A surface that mixes charged side chains, exposed backbone and small hydrophobic patches poses a problem of balance: a binder must displace water from it while compensating the polar groups it covers. Here that surface belonged to an Actinomycetes protein containing an elongation factor G-binding protein C-terminal treble-clef zinc-finger domain. All structures and outcomes were computed from predicted complexes, not measured.

Target sequence: MKALTDTELRTGFANCSKGEASSIALPDLNAVNWENLDFLAWRNPRMPQRAYLAVVTDDKPVSLVLRAAERRSTSGAMRSSMCEFCQTVHSAGGVTLFTAKKAGSSGRRGDSVGTYICSTLDCCLYVRNLKRPARVQPESTLTVDERIDRLNYKVNGIVQRVLEGA

Starting 80-residue minibinder: SYRKMQRELVGNAIYLLKVVEKEQGDRPVDPAAVRAFAANLASFGLTKREYRKVAGEATIPEYRAAIEEAFRKYARPDPQ

Computed backbone of the complex, before any changes:
Amino acid sequence: MKALTDTELRTGFANCSKGEASSIALPDLNAVNWENLDFLAWRNPRMPQRAYLAVVTDDKPVSLVLRAAERRSTSGAMRSSMCEFCQTVHSAGGVTLFTAKKAGSSGRRGDSVGTYICSTLDCCLYVRNLKRPARVQPESTLTVDERIDRLNYKVNGIVQRVLEGA
Amino acid sequence: SYRKMQRELVGNAIYLLKVVEKEQGDRPVDPAAVRAFAANLASFGLTKREYRKVAGEATIPEYRAAIEEAFRKYARPDPQ
Repeated sequence: MKALTDTELRTGFANCSKGEASSIALPDLNAVNWENLDFLAWRNPRMPQRAYLAVVTDDKPVSLVLRAAERRSTSGAMRSSMCEFCQTVHSAGGVTLFTAKKAGSSGRRGDSVGTYICSTLDCCLYVRNLKRPARVQPESTLTVDERIDRLNYKVNGIVQRVLEGA
Repeated sequence: SYRKMQRELVGNAIYLLKVVEKEQGDRPVDPAAVRAFAANLASFGLTKREYRKVAGEATIPEYRAAIEEAFRKYARPDPQ
């Protein structure tokens, strides 16, 4: 993706106030390898249950506030799950439910969009084979470019569902 | 293409089902594990045909029942 500026990221937030957007701790944007990303995602370093995702859609930066659903200790914690964006299978704890409030009045009524994705938010690296999964994966007939297209389809679907709340 | 991606998505759902059933082993079925799988599966956006294919691969009755419940709640119409 093209590099985004601090201003583009903050003004692109669709599901929080301008005051909230101005206070978000951004990653070091000069350290980001933008060529390896279809979206930029990061966790709040002080509150890791709070996360953010920025993408360019229709030539327009859009940023989302996400909440990582806290998973209480259960016997299910020893079980594998699959990321919706990259289709990587992870052992227990490797996939997290992230939720985004819908934009506008739907979000004010408490409507949200949920997605099960990599807990580390490294989906873009997995589709490019730049990060090796910890376990054996299902065989794939897709090229890297086809996996990126599928990832973008899923990401854009979440973004559109959030924006339709407005 | 969209069809190629959808066929692989079904294959991935079946793969995940086989992995979680193998992790279950011979132990008493863990209801929390079944619910977590069904919640993850629901996010795949599967069609009615695709859900039926996944359910047909289940070997543990509780997992099959959870797939069938997700089918009733979340299955998308089959494409033309």

The variant with K to R at position 4, modelled with the target, seemed no different as a binder. On the binder's first helix, arginine kept lysine's salt bridge to target E146 and hydrogen bond to the T141 backbone. The parent sequence stayed unchanged.

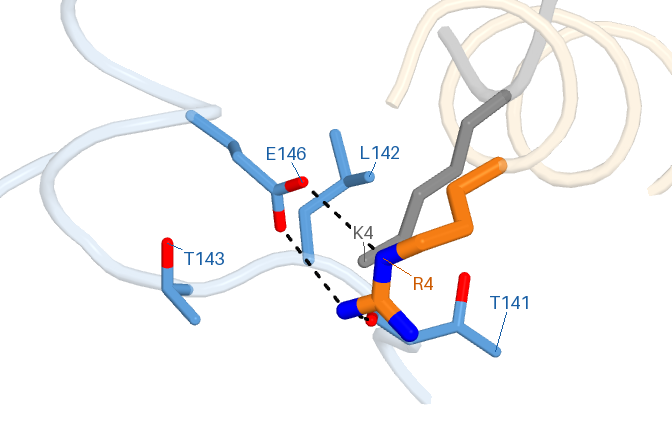
K to R at position 4 near target T141 and E146, with the old side chain gray, the new one orange and target residues blue. These views use one predicted model apiece and draw its polar contacts as dashes; a bond that most other predictions lack is treated as absent in the text.

My guess from the model was that K to I at position 4 left binding unchanged. Isoleucine lost both polar contacts and only rested against target E146. Binder R7 gained a salt bridge to E146, perhaps compensating. Lysine was retained.

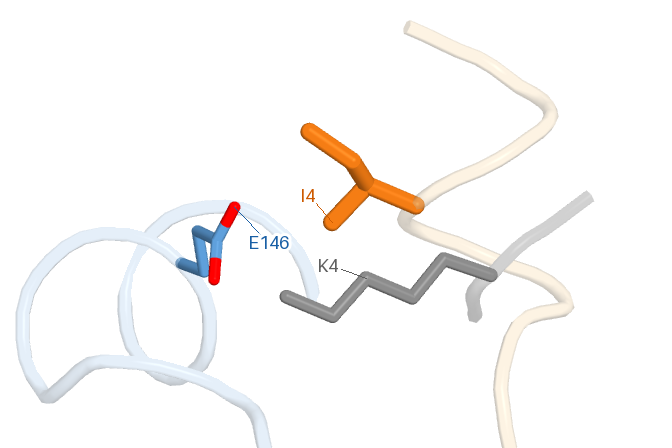
K to I at position 4 beside target E146, with the old binder overlaid on the new pose.

With E to L at position 8, the binder was expected to bind less tightly. Glutamate had hydrogen-bonded to target S140 and the T141 backbone and paired with R150. Leucine kept only contact with L142, suggesting that packing could not replace this polar network.

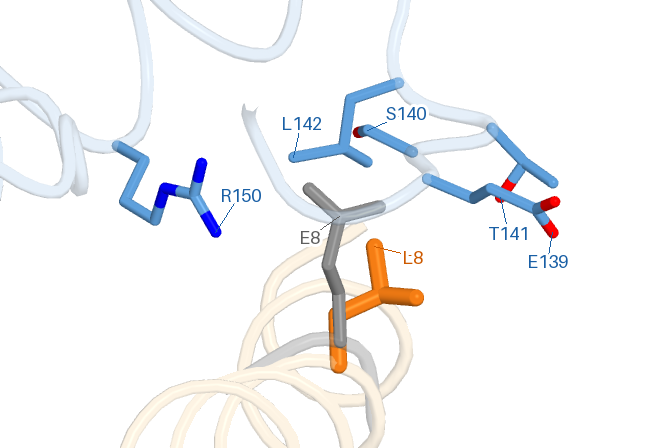
E to L at position 8 among target S140, T141, L142 and R150.

V to W at position 20 was predicted to weaken binding greatly. Valine had grazed target R79 and S80, whereas tryptophan pressed against both and hydrogen-bonded to the S80 backbone. Its bulk may have displaced the helix, since binder N12 lost its bond to target Q87 and binder L16 left target M82.

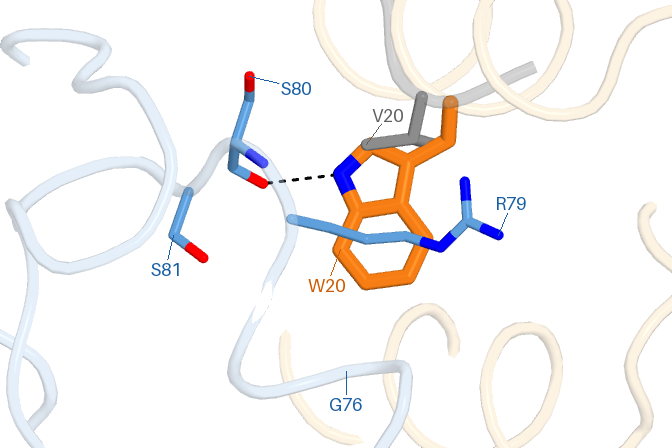
V to W at position 20 beside target R79 and S80.

Modelled in complex, the variant with A to V at position 36 seemed a stronger binder and became the parent sequence. This second-helix residue gave up packing against target R79 and only brushed S81 and Y116. The benefit may have been indirect, as binder L9 and N40 gained packing against target R150 and M82, respectively.

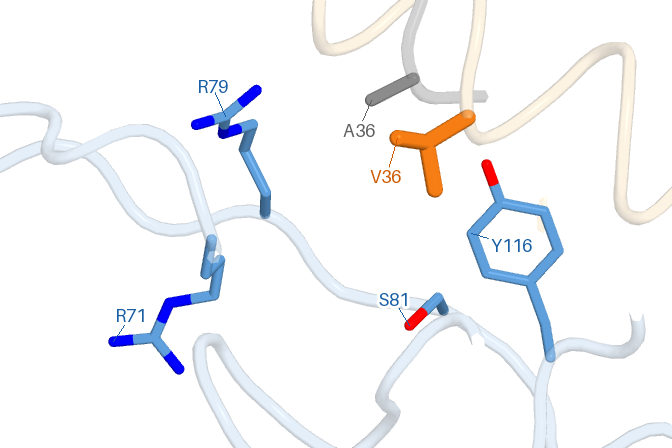
A to V at position 36 near target R79, S81 and Y116.

My reading of the prediction was that A to V at position 39 with N to I at position 40 weakened binding greatly. Valine lost alanine's contact with target Y116, while isoleucine still touched M82 but could not hydrogen-bond to its backbone. Either loss could have mattered.

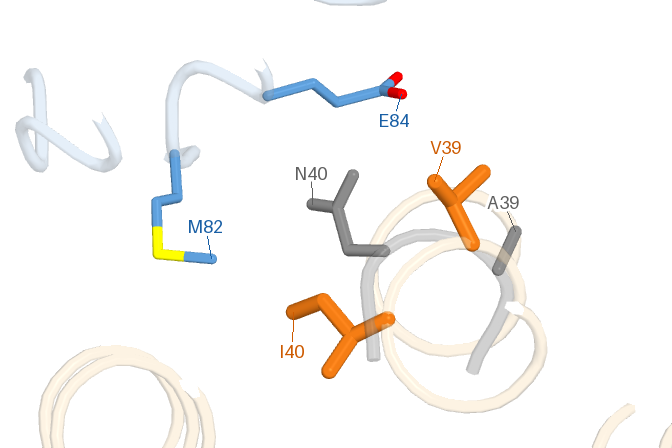
A to V at position 39 and N to I at position 40 near target M82 and E84, with the old binder overlaid.

With R to Q at position 7 and N to H at position 12, binding was expected to be about as tight. Glutamine lost arginine's contacts, including the bridge to target E146. Histidine traded a hydrogen bond to Q87 for wider packing across target M82, Q87 and P138. Neither substitution was kept.

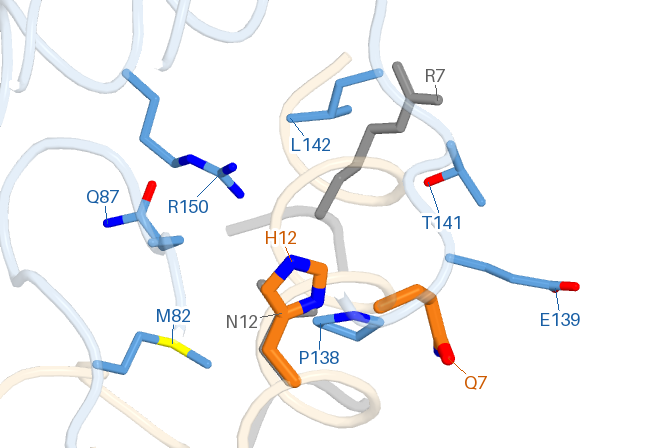
R to Q at position 7 and N to H at position 12 near target M82, Q87, P138 and L142.

E to K at position 23 with A to M at position 32 sharply weakened predicted binding. Lysine kept a hydrogen bond to target S80 but replaced the R135 salt bridge with a like charge. Methionine found no steady partner. Repulsion was a plausible cause, though the substitutions were not separated.

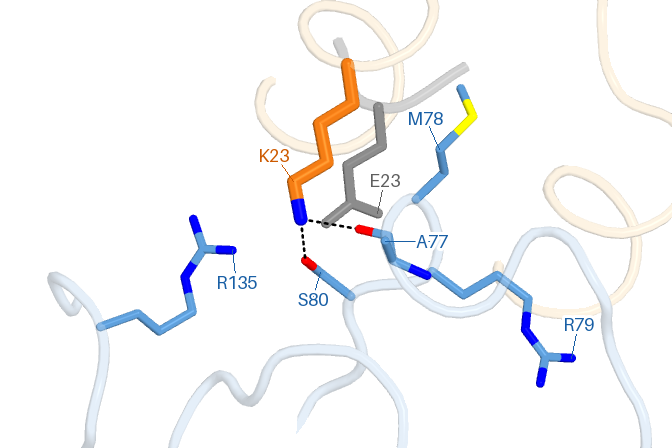
E to K at position 23 near target S80 and R135.

The variant with E to Q at position 23 seemed a weaker binder in the model. Glutamine preserved both hydrogen bonds to target S80 but lost the R135 salt bridge and packing against M78 and S80. An acid appeared to suit this arginine-flanked spot better than an amide.

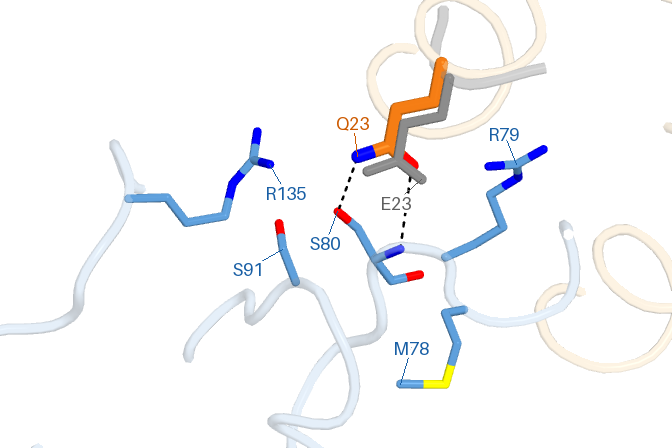
E to Q at position 23 near target M78, S80 and R135.

I judged from the model that K to R at position 4 with V to D at position 36 strengthened binding, and both entered the parent sequence. Arginine kept the bridge to target E146 and added L142 packing and a T141 backbone bond. Aspartate formed a salt bridge with target R79, where valine had made little contact. The earlier neutral result for arginine hinted that aspartate mattered more, but it came from a different parent sequence.

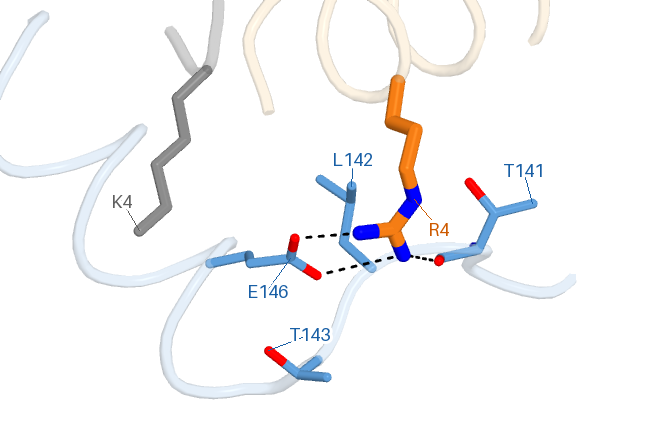
K to R at position 4 near target T141, L142 and E146, with the old binder overlaid.

With L to Y at position 9 and N to Y at position 40, the binder was expected to bind far less tightly. Binder Y9 reached beyond target Q87 to R150 and K154. Binder Y40 lay against target Y116, abandoning asparagine's S81 contact and M82 backbone bond.

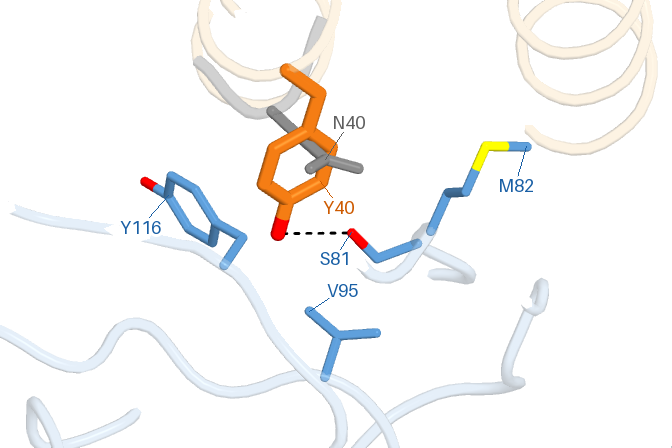
N to Y at position 40 near target S81, M82 and Y116.

Y to F at position 15 with E to I at position 23 greatly reduced computed binding. Phenylalanine still packed against target V89 and P138 but lacked the hydroxyl that had bonded to the V136 backbone. Isoleucine touched target M78 and forfeited both S80 hydrogen bonds. Their separate costs remained unknown.

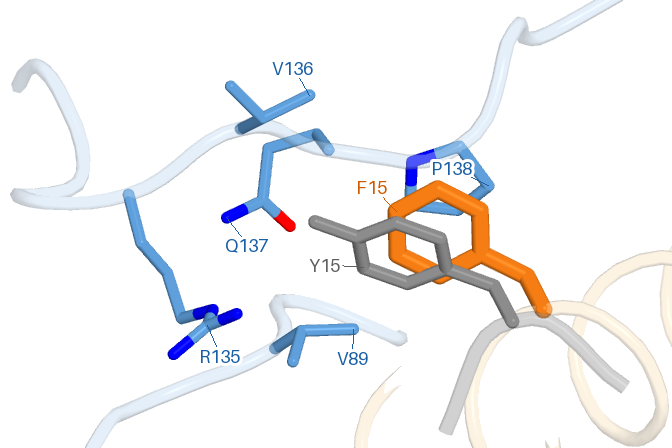
Y to F at position 15 near target V89, V136 and P138.

The variant with L to Y at position 9 alone, once modelled, seemed a much weaker binder. Tyrosine again added target R150 and K154 to leucine's Q87 contact, while binder S1 and M5 lost contact with target E146. The larger ring may have unsettled the start of the helix, and it did harm without any change at position 40.

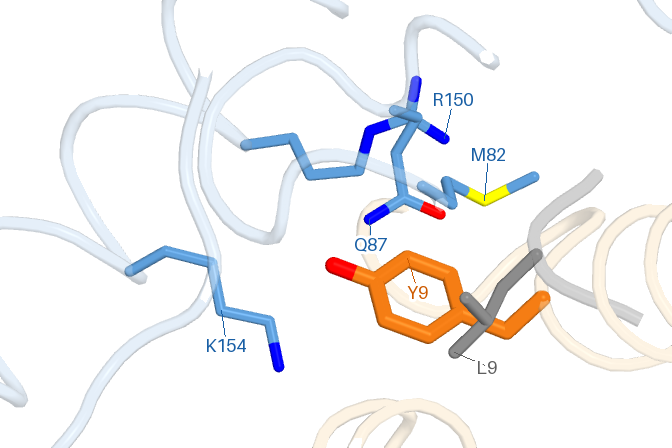
L to Y at position 9 near target Q87, R150 and K154.

My guess from the prediction was that M to R at position 5 with D to L at position 30 weakened binding severely. Arginine gained a salt bridge to target D149 but lost methionine's packing against E146 and R150. In the binder's loop, leucine gave up the bridge to target R79 and merely skimmed G76 and A77. Neither was tested alone.

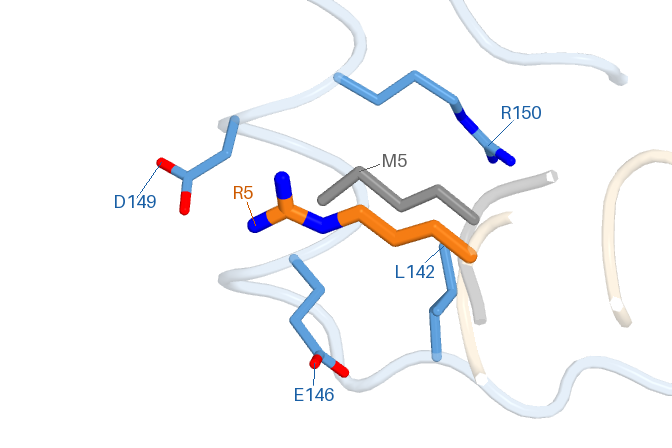
M to R at position 5 among target L142, E146, D149 and R150.

With R to L at position 4, much looser binding was expected. Leucine scarcely reached target T141, L142 and E146, losing arginine's backbone bond and salt bridge. Binder S1 also lost its hydrogen bond to E146.

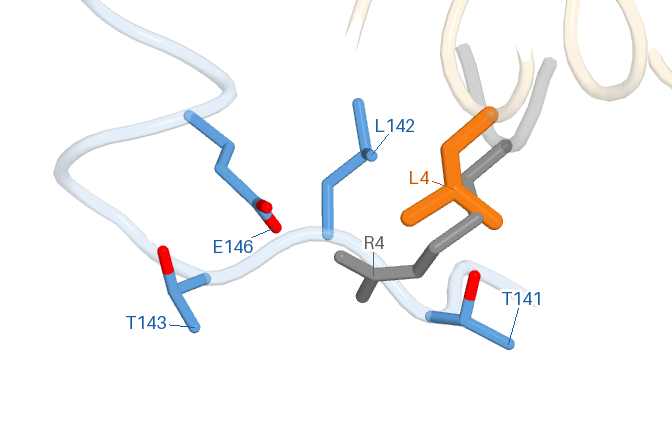
R to L at position 4 near target T141, L142 and E146.

R to Y at position 4 was predicted to weaken binding greatly. Tyrosine kept the packing against target L142 but neither polar contact. Since isoleucine had been tolerated in the starting design, the need for a cation here probably depended on context, such as whether binder R7 took over the bridge.

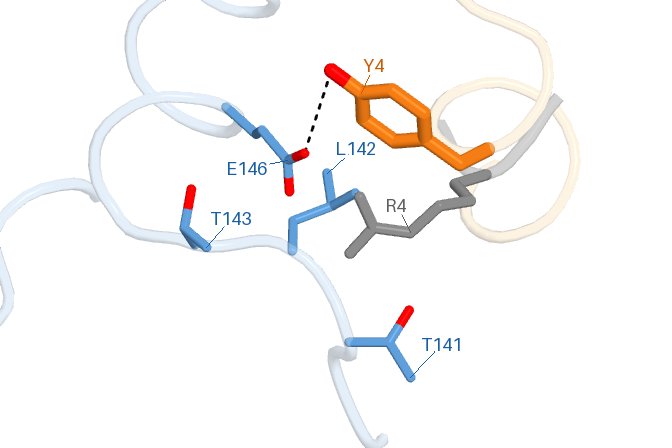
R to Y at position 4 near target T141, L142 and E146.

The variant with V to S at position 19 and N to L at position 40 seemed a weaker binder in the modelled complex. Serine replaced packing against target R135 with a hydrogen bond. Leucine touched target M82 and E84 but lost the M82 backbone bond, a possible cost shared by every replacement of binder N40.

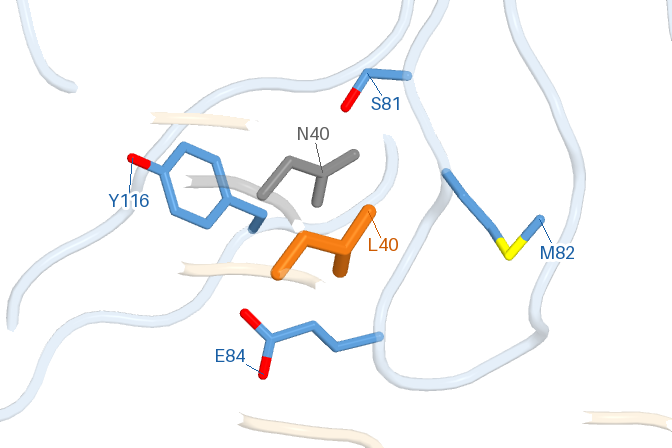
N to L at position 40 near target S81, M82 and E84.

The best design differed from the start by K to R at position 4 and A to D at position 36. It was predicted to bind far better, with a confidently modelled interface.

Final sequence: SYRRMQRELVGNAIYLLKVVEKEQGDRPVDPAAVRDFAANLASFGLTKREYRKVAGEATIPEYRAAIEEAFRKYARPDPQ

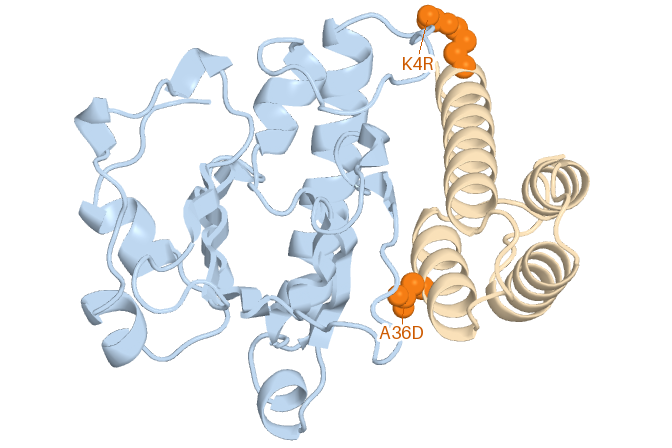
The final complex, with the target pale blue, the binder pale orange and the side chains that differ from the start as orange spheres.

Along the binder's first helix, the predictions favored arginine at position 4 for target E146 and T141, glutamate at 8 for S140, T141 and R150, and glutamate at 23 for S80, near R135. Binder M5, L9, L16, V19 and V20 supplied hydrophobic packing, while positions 7 and 12 tolerated a joint change. With less certainty, because these were changed only in pairs, the predictions favored aspartates at 30 and 36 around target R79, tyrosine at 15 for the V136 backbone, and asparagine at 40 for the M82 backbone. They argued against large aromatic rings at 9 or 20, removing the acid at 8 or 23, and, in the final background, a hydrophobic residue at 4.